Substitutions in a minibinder against a Vibrio acyl-CoA N-acyltransferase

The target is an acyl-CoA N-acyltransferase from Vibrio nigripulchritudo.

Target sequence: MKFRLIKPEHDDFRFHCEQLKTAFANAVDPKTEFEEMRDAVQAQRASFYHLSGKGFSVRFVGQVRDKDYFVWALTGKGIIDATLKGIIPTVKACGYESITYGTYRKGMRRILSGLGFQSIQYQREAVATFHRLEV

Starting minibinder: DSPLSSDGAEIEVRLYREGDENVLEVTIKDKKGNKLTFRFVAEAGDSDYFHFQFILRRLMKKNKNVRLIIE

Co-folded model of the target and the binder:
Amino acid sequence: MKFRLIKPEHDDFRFHCEQLKTAFANAVDPKTEFEEMRDAVQAQRASFYHLSGKGFSVRFVGQVRDKDYFVWALTGKGIIDATLKGIIPTVKACGYESITYGTYRKGMRRILSGLGFQSIQYQREAVATFHRLEV
Amino acid sequence: DSPLSSDGAEIEVRLYREGDENVLEVTIKDKKGNKLTFRFVAEAGDSDYFHFQFILRRLMKKNKNVRLIIE
Repeated sequence: MKFRLIKPEHDDFRFHCEQLKTAFANAVDPKTEFEEMRDAVQAQRASFYHLSGKGFSVRFVGQVRDKDYFVWALTGKGIIDATLKGIIPTVKACGYESITYGTYRKGMRRILSGLGFQSIQYQREAVATFHRLEV
Repeated sequence: DSPLSSDGAEIEVRLYREGDENVLEVTIKDKKGNKLTFRFVAEAGDSDYFHFQFILRRLMKKNKNVRLIIE
């Protein structure tokens, strides 16, 4: 599998950012939250990857938050396999204690729980809940 | 497809260039022989050195058996 770094100076940066917009569709202010994420990537405060492998192709933006890796946005095809086979093992190998993520719906948490990956909710906002998965 | 064990895992890190891309390739092999290989790929430029150095430093800090190969 491959984690291609999406660089702000590349011609395809805008195209890759457009593919991420659906991750914010249920936010209170989708445009503002998308622009905050994009600005963070441009300032190198967050890293943007295209993760591809057998049966999956996803885009995600993440941030280092002390011992945690925060997945800010994740979208694409085969998200479950990309998470189980790519993101979780790689974040663990890099020595993070957890993956944290926000969600507007319970689907990802339920799927991960059913596969033995329990997340603990640590925060609630108006439209989203935030979860911590130890790795 | 098997979950990797962290105890006694061997980690090989290869740094190489393939065309106009820099590649940091990580192979993890546990004591049971389960293997995971993944690649960080970046078009060559100034920002990729920072990302690759950060990733490599974390791998080496957290793992006891890291072999580094620069090609």

All structures and binding outcomes here come from a prediction model, not from measurement.

Candidate 1. Against the starting design, E43R+S47T+L59Q likely loses on binding. The model cannot place it reliably, so only the old contacts guide us. Binder E43 hydrogen-bonds to target K7 and H10, binder S47 to target E9, and binder L59 rests against target A93 and C94. Putting a positive charge near K7 or a polar amide in place of leucine could each be costly. The starting design remains the running best.

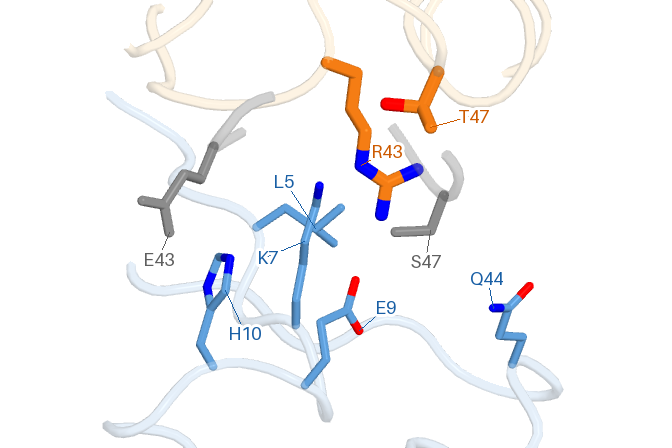
E43R and S47T, laid onto the earlier design's pose near target K7, E9 and H10, with old side chains gray, new ones orange and target residues blue. Here and below, any dashes link polar atoms that lie close in one sampled model; a bond that most other predictions lack is treated as absent in the text.

Candidate 2. The predicted effect of V41W on affinity is detrimental. Binder V41, in the third strand, pairs its backbone with target F3 and L5 while its side chain lies against target K2 and R4. With tryptophan, the binding mode becomes uncertain. Valine favors strand geometry, and the much larger indole may not fit here, so V41 stays.

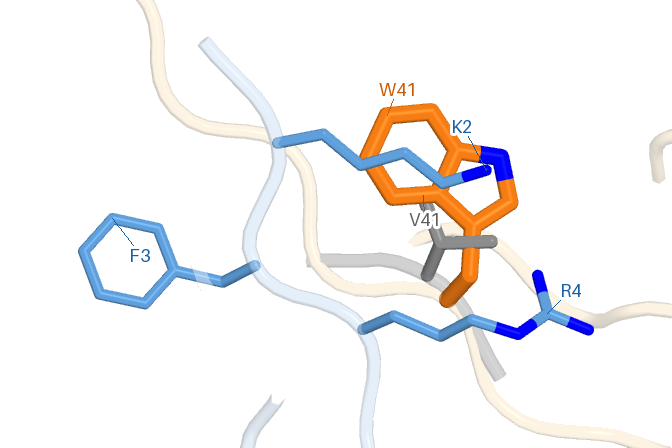
V41W beside target K2, F3 and R4.

Candidate 3. R39E+A44V+S47R is expected to improve binding. In the first helix, binder R47 replaces serine's hydrogen bond to target E9 with a salt bridge and also reaches target Q44. Binder E39 keeps the backbone pairing with target M1 and F3, and loop residue V44, like the alanine before it, only grazes target K7. Elsewhere, binder R58 gains a hydrogen bond to target Y96, and binder L36 loses target P89. The new charge pair is a plausible cause, though it is not isolated. All three substitutions enter the running best.

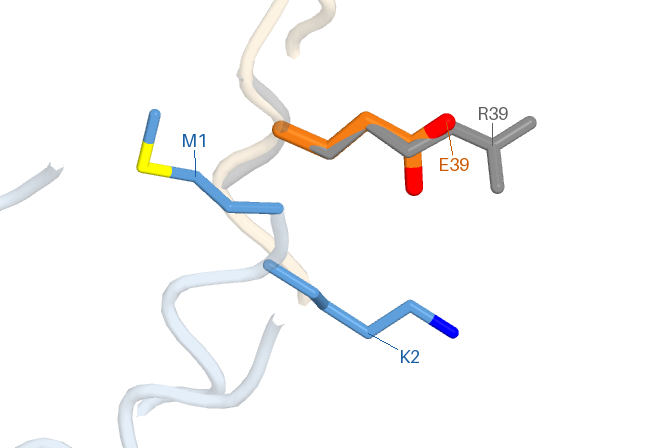
R39E beside target M1 and K2.

Candidate 4. The change is L36Y+E39D+F40W, and the predicted verdict is strongly destabilizing for binding. All three lie in the binder's third strand, where L36 touches target M1, E39 pairs with the target backbone, and F40 nestles among target F3, Y49 and T90. No dependable arrangement emerges for the candidate. Larger rings may crowd the interface, and aspartate is a poor strand former, but these effects cannot be separated. None is kept.

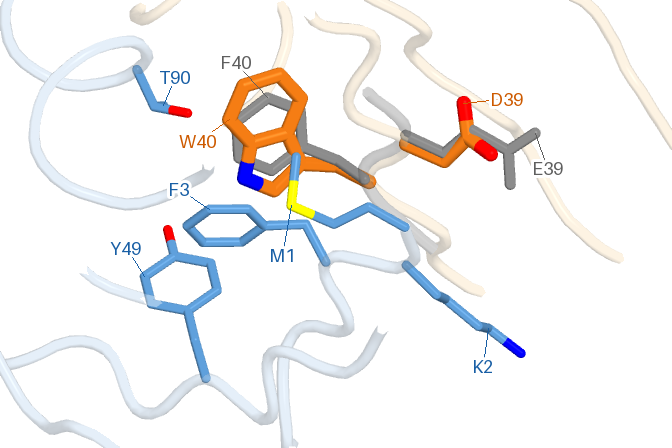
F40W and E39D with target M1, K2, F3, Y49 and T90.

Candidate 5. A42G is predicted to be highly unfavorable for binding. Binder A42 presses its methyl group against target L5, and with glycine the model no longer settles on a complex. Glycine removes that nonpolar contact and makes the backbone more flexible right beside the paired V41, either of which could explain the large loss. Alanine stays.

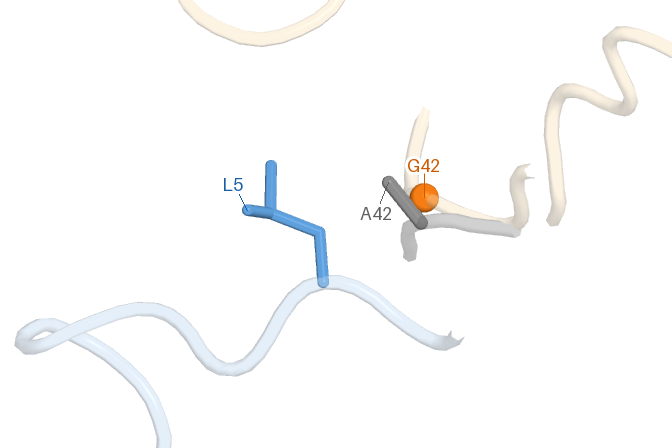
A42G next to target L5.

Candidate 6. The model estimates that H51R sharply diminishes binding. In the running best, H51 on the binder's first helix lies against target L5 and Y49 and hydrogen-bonds to that tyrosine. The arginine version cannot be positioned with confidence. A compact ring with a polar edge probably suits this partly nonpolar site better than a long, charged chain, and H51 is retained.

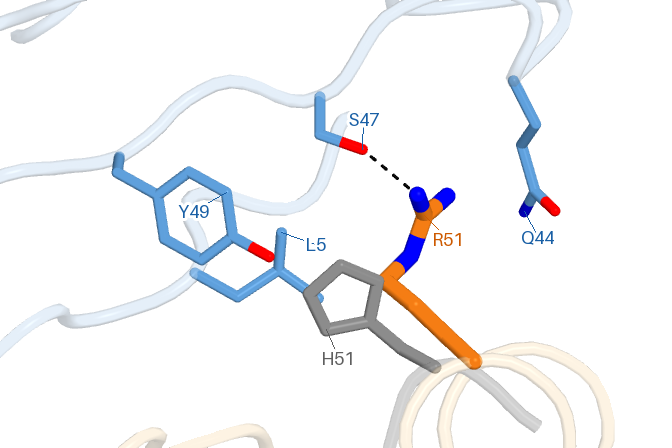
H51R among target L5, Q44, S47 and Y49.

Candidate 7. Against the running best, S6F+L59I likely wins on binding by a wide margin. Binder S6, in a loop, has no lasting contact with the target, whereas F6 lies against target K92 and A93. Binder I59 keeps leucine's contact with target C94 but not A93. Binder L36 regains target P89, and binder R58 loses its hydrogen bond to target Y96. A ring covering alanine and the hydrocarbon part of lysine could supply the gain, though this pair alone cannot show it. Both are carried forward.

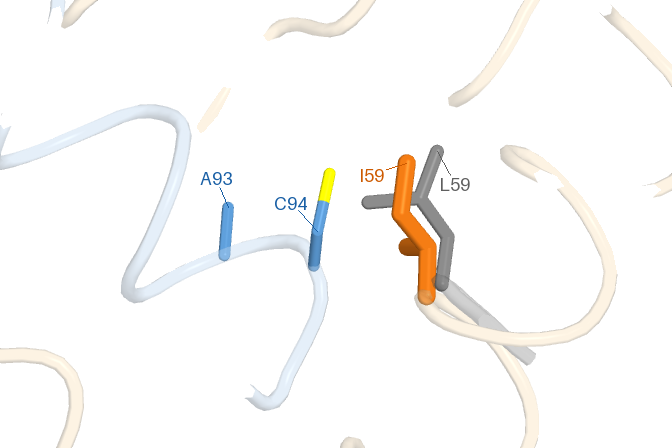
L59I beside target A93 and C94.

Candidate 8. For A42G+E43D+N63H, the computed effect on affinity is severely detrimental. The residues replaced are binder A42 against target L5, E43 at target K7 and H10, and loop residue N63, which hydrogen-bonds to the backbone of target A93. The new complex is too uncertain to interpret. Since A42G is already very costly alone, this says little about the other two substitutions. The running best stands.

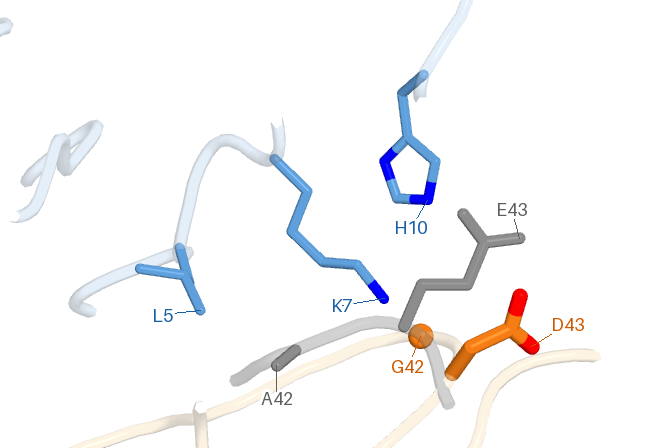
E43D and A42G, laid onto the earlier design's pose near target L5, K7 and H10.

Candidate 9. E43S is expected to weaken binding. Binder S43 still hydrogen-bonds to target H10, but it loses glutamate's close fit against that histidine and the backbone hydrogen bond with target K7. This suggests that the longer side chain offers more than a polar tip and helps seat the end of the strand. E43 stays.

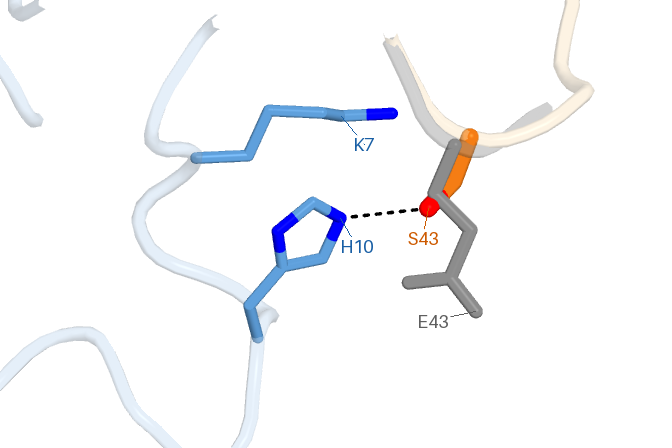
E43S with target K7 and H10.

Candidate 10. The change is F6V, which the model judges destabilizing for binding. Binder F6 covers target K92 and A93, while V6 makes no persistent contact. Valine is hydrophobic too, but apparently too short to reach from this loop. The result isolates a contribution from phenylalanine and supports its role in candidate 7, so F6 is kept.

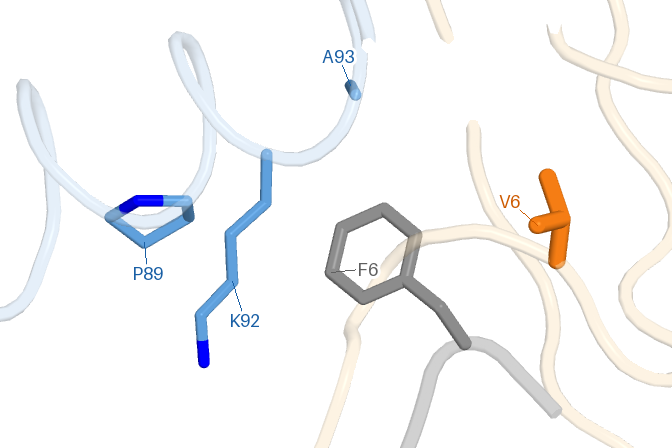
F6V near target P89, K92 and A93.

Candidate 11. V44L+D48M+F54W is predicted to be very unfavorable for binding. In the binder's first helix, D48 forms a salt bridge with target K7, which neutral M48 merely brushes. Binder L44 stays at the fringe of the same lysine, and W54 meets target V64 as phenylalanine does. The lost charge pair is the most visible explanation, although the bulkier indole could also fit poorly. All three are set aside.

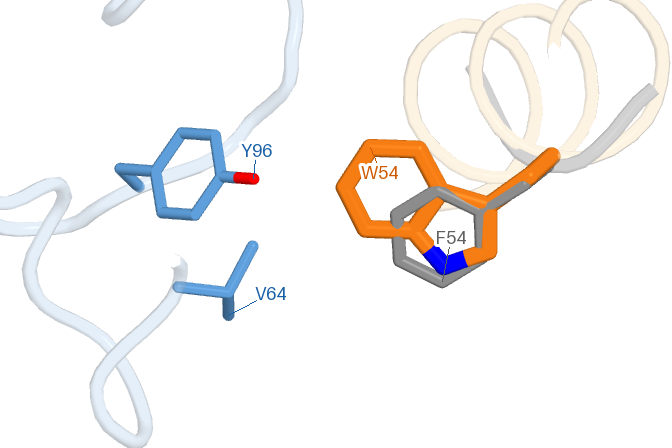
F54W beside target V64 and Y96.

Candidate 12. The model estimates that D48E+F54H+I55M greatly diminishes binding. Binder E48 keeps the salt bridge to target K7 but brings its charge close to target E9. The more polar H54 loses target V64, and M55 skims only target Y49, where isoleucine also skims C94. Binder F6 gains target P89, but E43 loses its backbone hydrogen bond with target K7 and H51 loses target L5. Charge repulsion and lost nonpolar contact may both contribute, and the running best is unchanged.

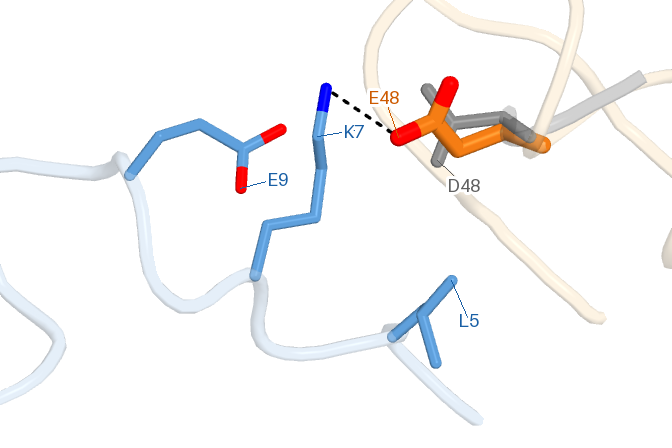
D48E with target L5, K7 and E9.

Candidate 13. Against the running best, E21D likely wins on binding. Both acids, on the binder's second strand, form a salt bridge with target R4, and binder F38 now also touches target A93. The shorter side chain may hold the charge pair with less flexibility, but the contacts do not establish why it helps. D21 is carried forward.

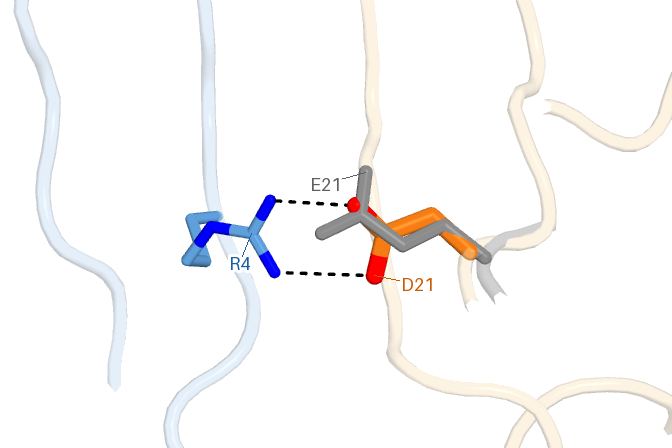
E21D beside target R4.

Candidate 14. The predicted effect of G8D+Y49R+N63H on affinity is beneficial. Binder positions 8, in a loop, and 49, in the first helix, have no regular contact with the target before or after. Binder H63 preserves asparagine's hydrogen bond to the backbone of target A93. The contacts therefore leave the gain unexplained, and all three join the running best without individual credit.

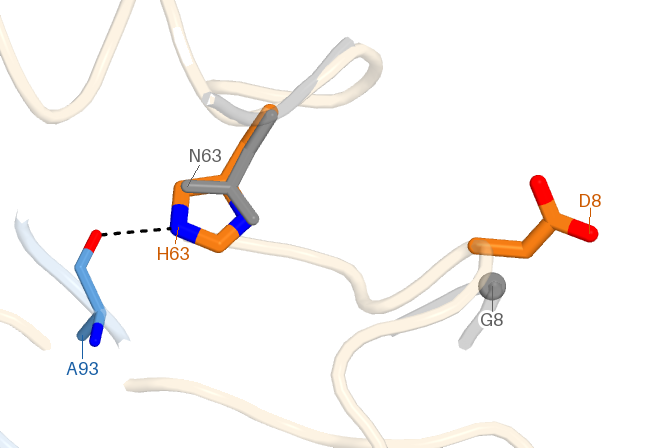
N63H and G8D, shown with target A93.

Candidate 15. A42G+E43D is expected to weaken binding severely. Binder G42 loses target L5. Binder D43 keeps a hydrogen bond to target H10 and gains a salt bridge with target K7, but gives up the backbone hydrogen bond with K7 and the snug fit against H10. The new charge pair does not rescue the candidate, and A42G could account for the loss, as in candidate 5. Neither is adopted.

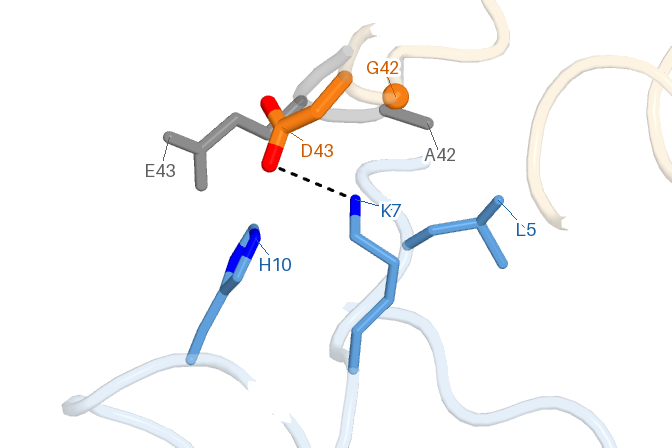
E43D and A42G with target L5, K7 and H10.

Candidate 16. The change is L36V+E43Q+R58L, and the modelled verdict is strongly destabilizing for binding. Binder Q43 keeps glutamate's contacts, but the shorter V36 hardly reaches target M1. Binder L58 still lies against target C94 and Y96, yet cannot make arginine's hydrogen bond to the C94 backbone. Binder F40 also loses target Y49, and I59 loses C94. These losses suggest a looser interface, though the missing charge at 43 could matter too. The running best is retained.

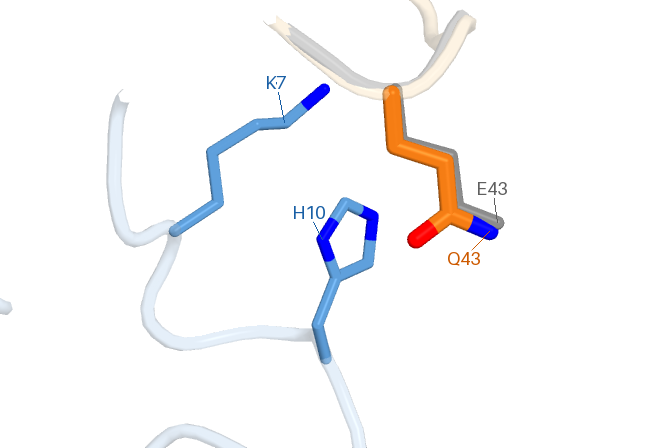
E43Q beside target K7 and H10.

The best design overall is candidate 14, predicted to bind far better than the start through a confidently modelled interface. It carries S6F+G8D+E21D+R39E+A44V+S47R+Y49R+L59I+N63H.

Final sequence: DSPLSFDDAEIEVRLYREGDDNVLEVTIKDKKGNKLTFEFVAEVGDRDRFHFQFILRRIMKKHKNVRLIIE

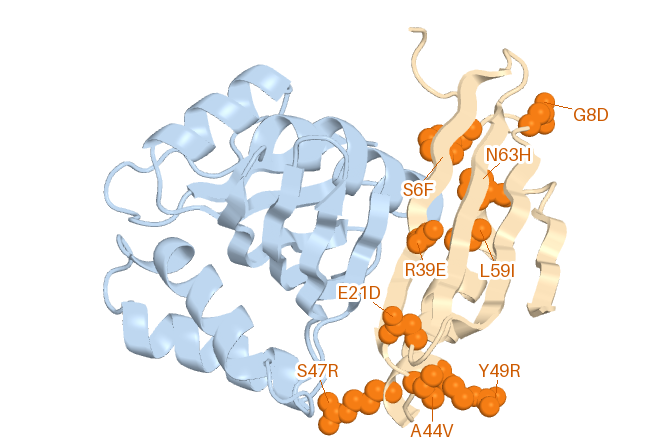
The whole final complex, with the target pale blue, the binder pale orange and side chains that differ from the start as orange spheres.

For this target, the predictions favor a binder strand that pairs through positions 39 and 41 with the backbone of target M1, F3 and L5. Binder L36, F38 and F40 supply the neighboring nonpolar contacts. Single substitutions support valine over tryptophan at binder position 41, alanine over glycine at 42, glutamate over serine at 43 and histidine over arginine at 51. They also favor a short acid at 21 facing target R4, and a ring at 6 that reaches target K92 and A93.

Evidence from combined substitutions is less direct. It points to arginine at binder position 47 for target E9, aspartate at 48 for target K7, phenylalanine at 54 for target V64, and a long hydrogen-bond donor at 58 for the backbone of target C94. The predictions discourage glycine or added bulk in the paired strand, trimming side chains that just reach the target, and extending an acid toward target E9.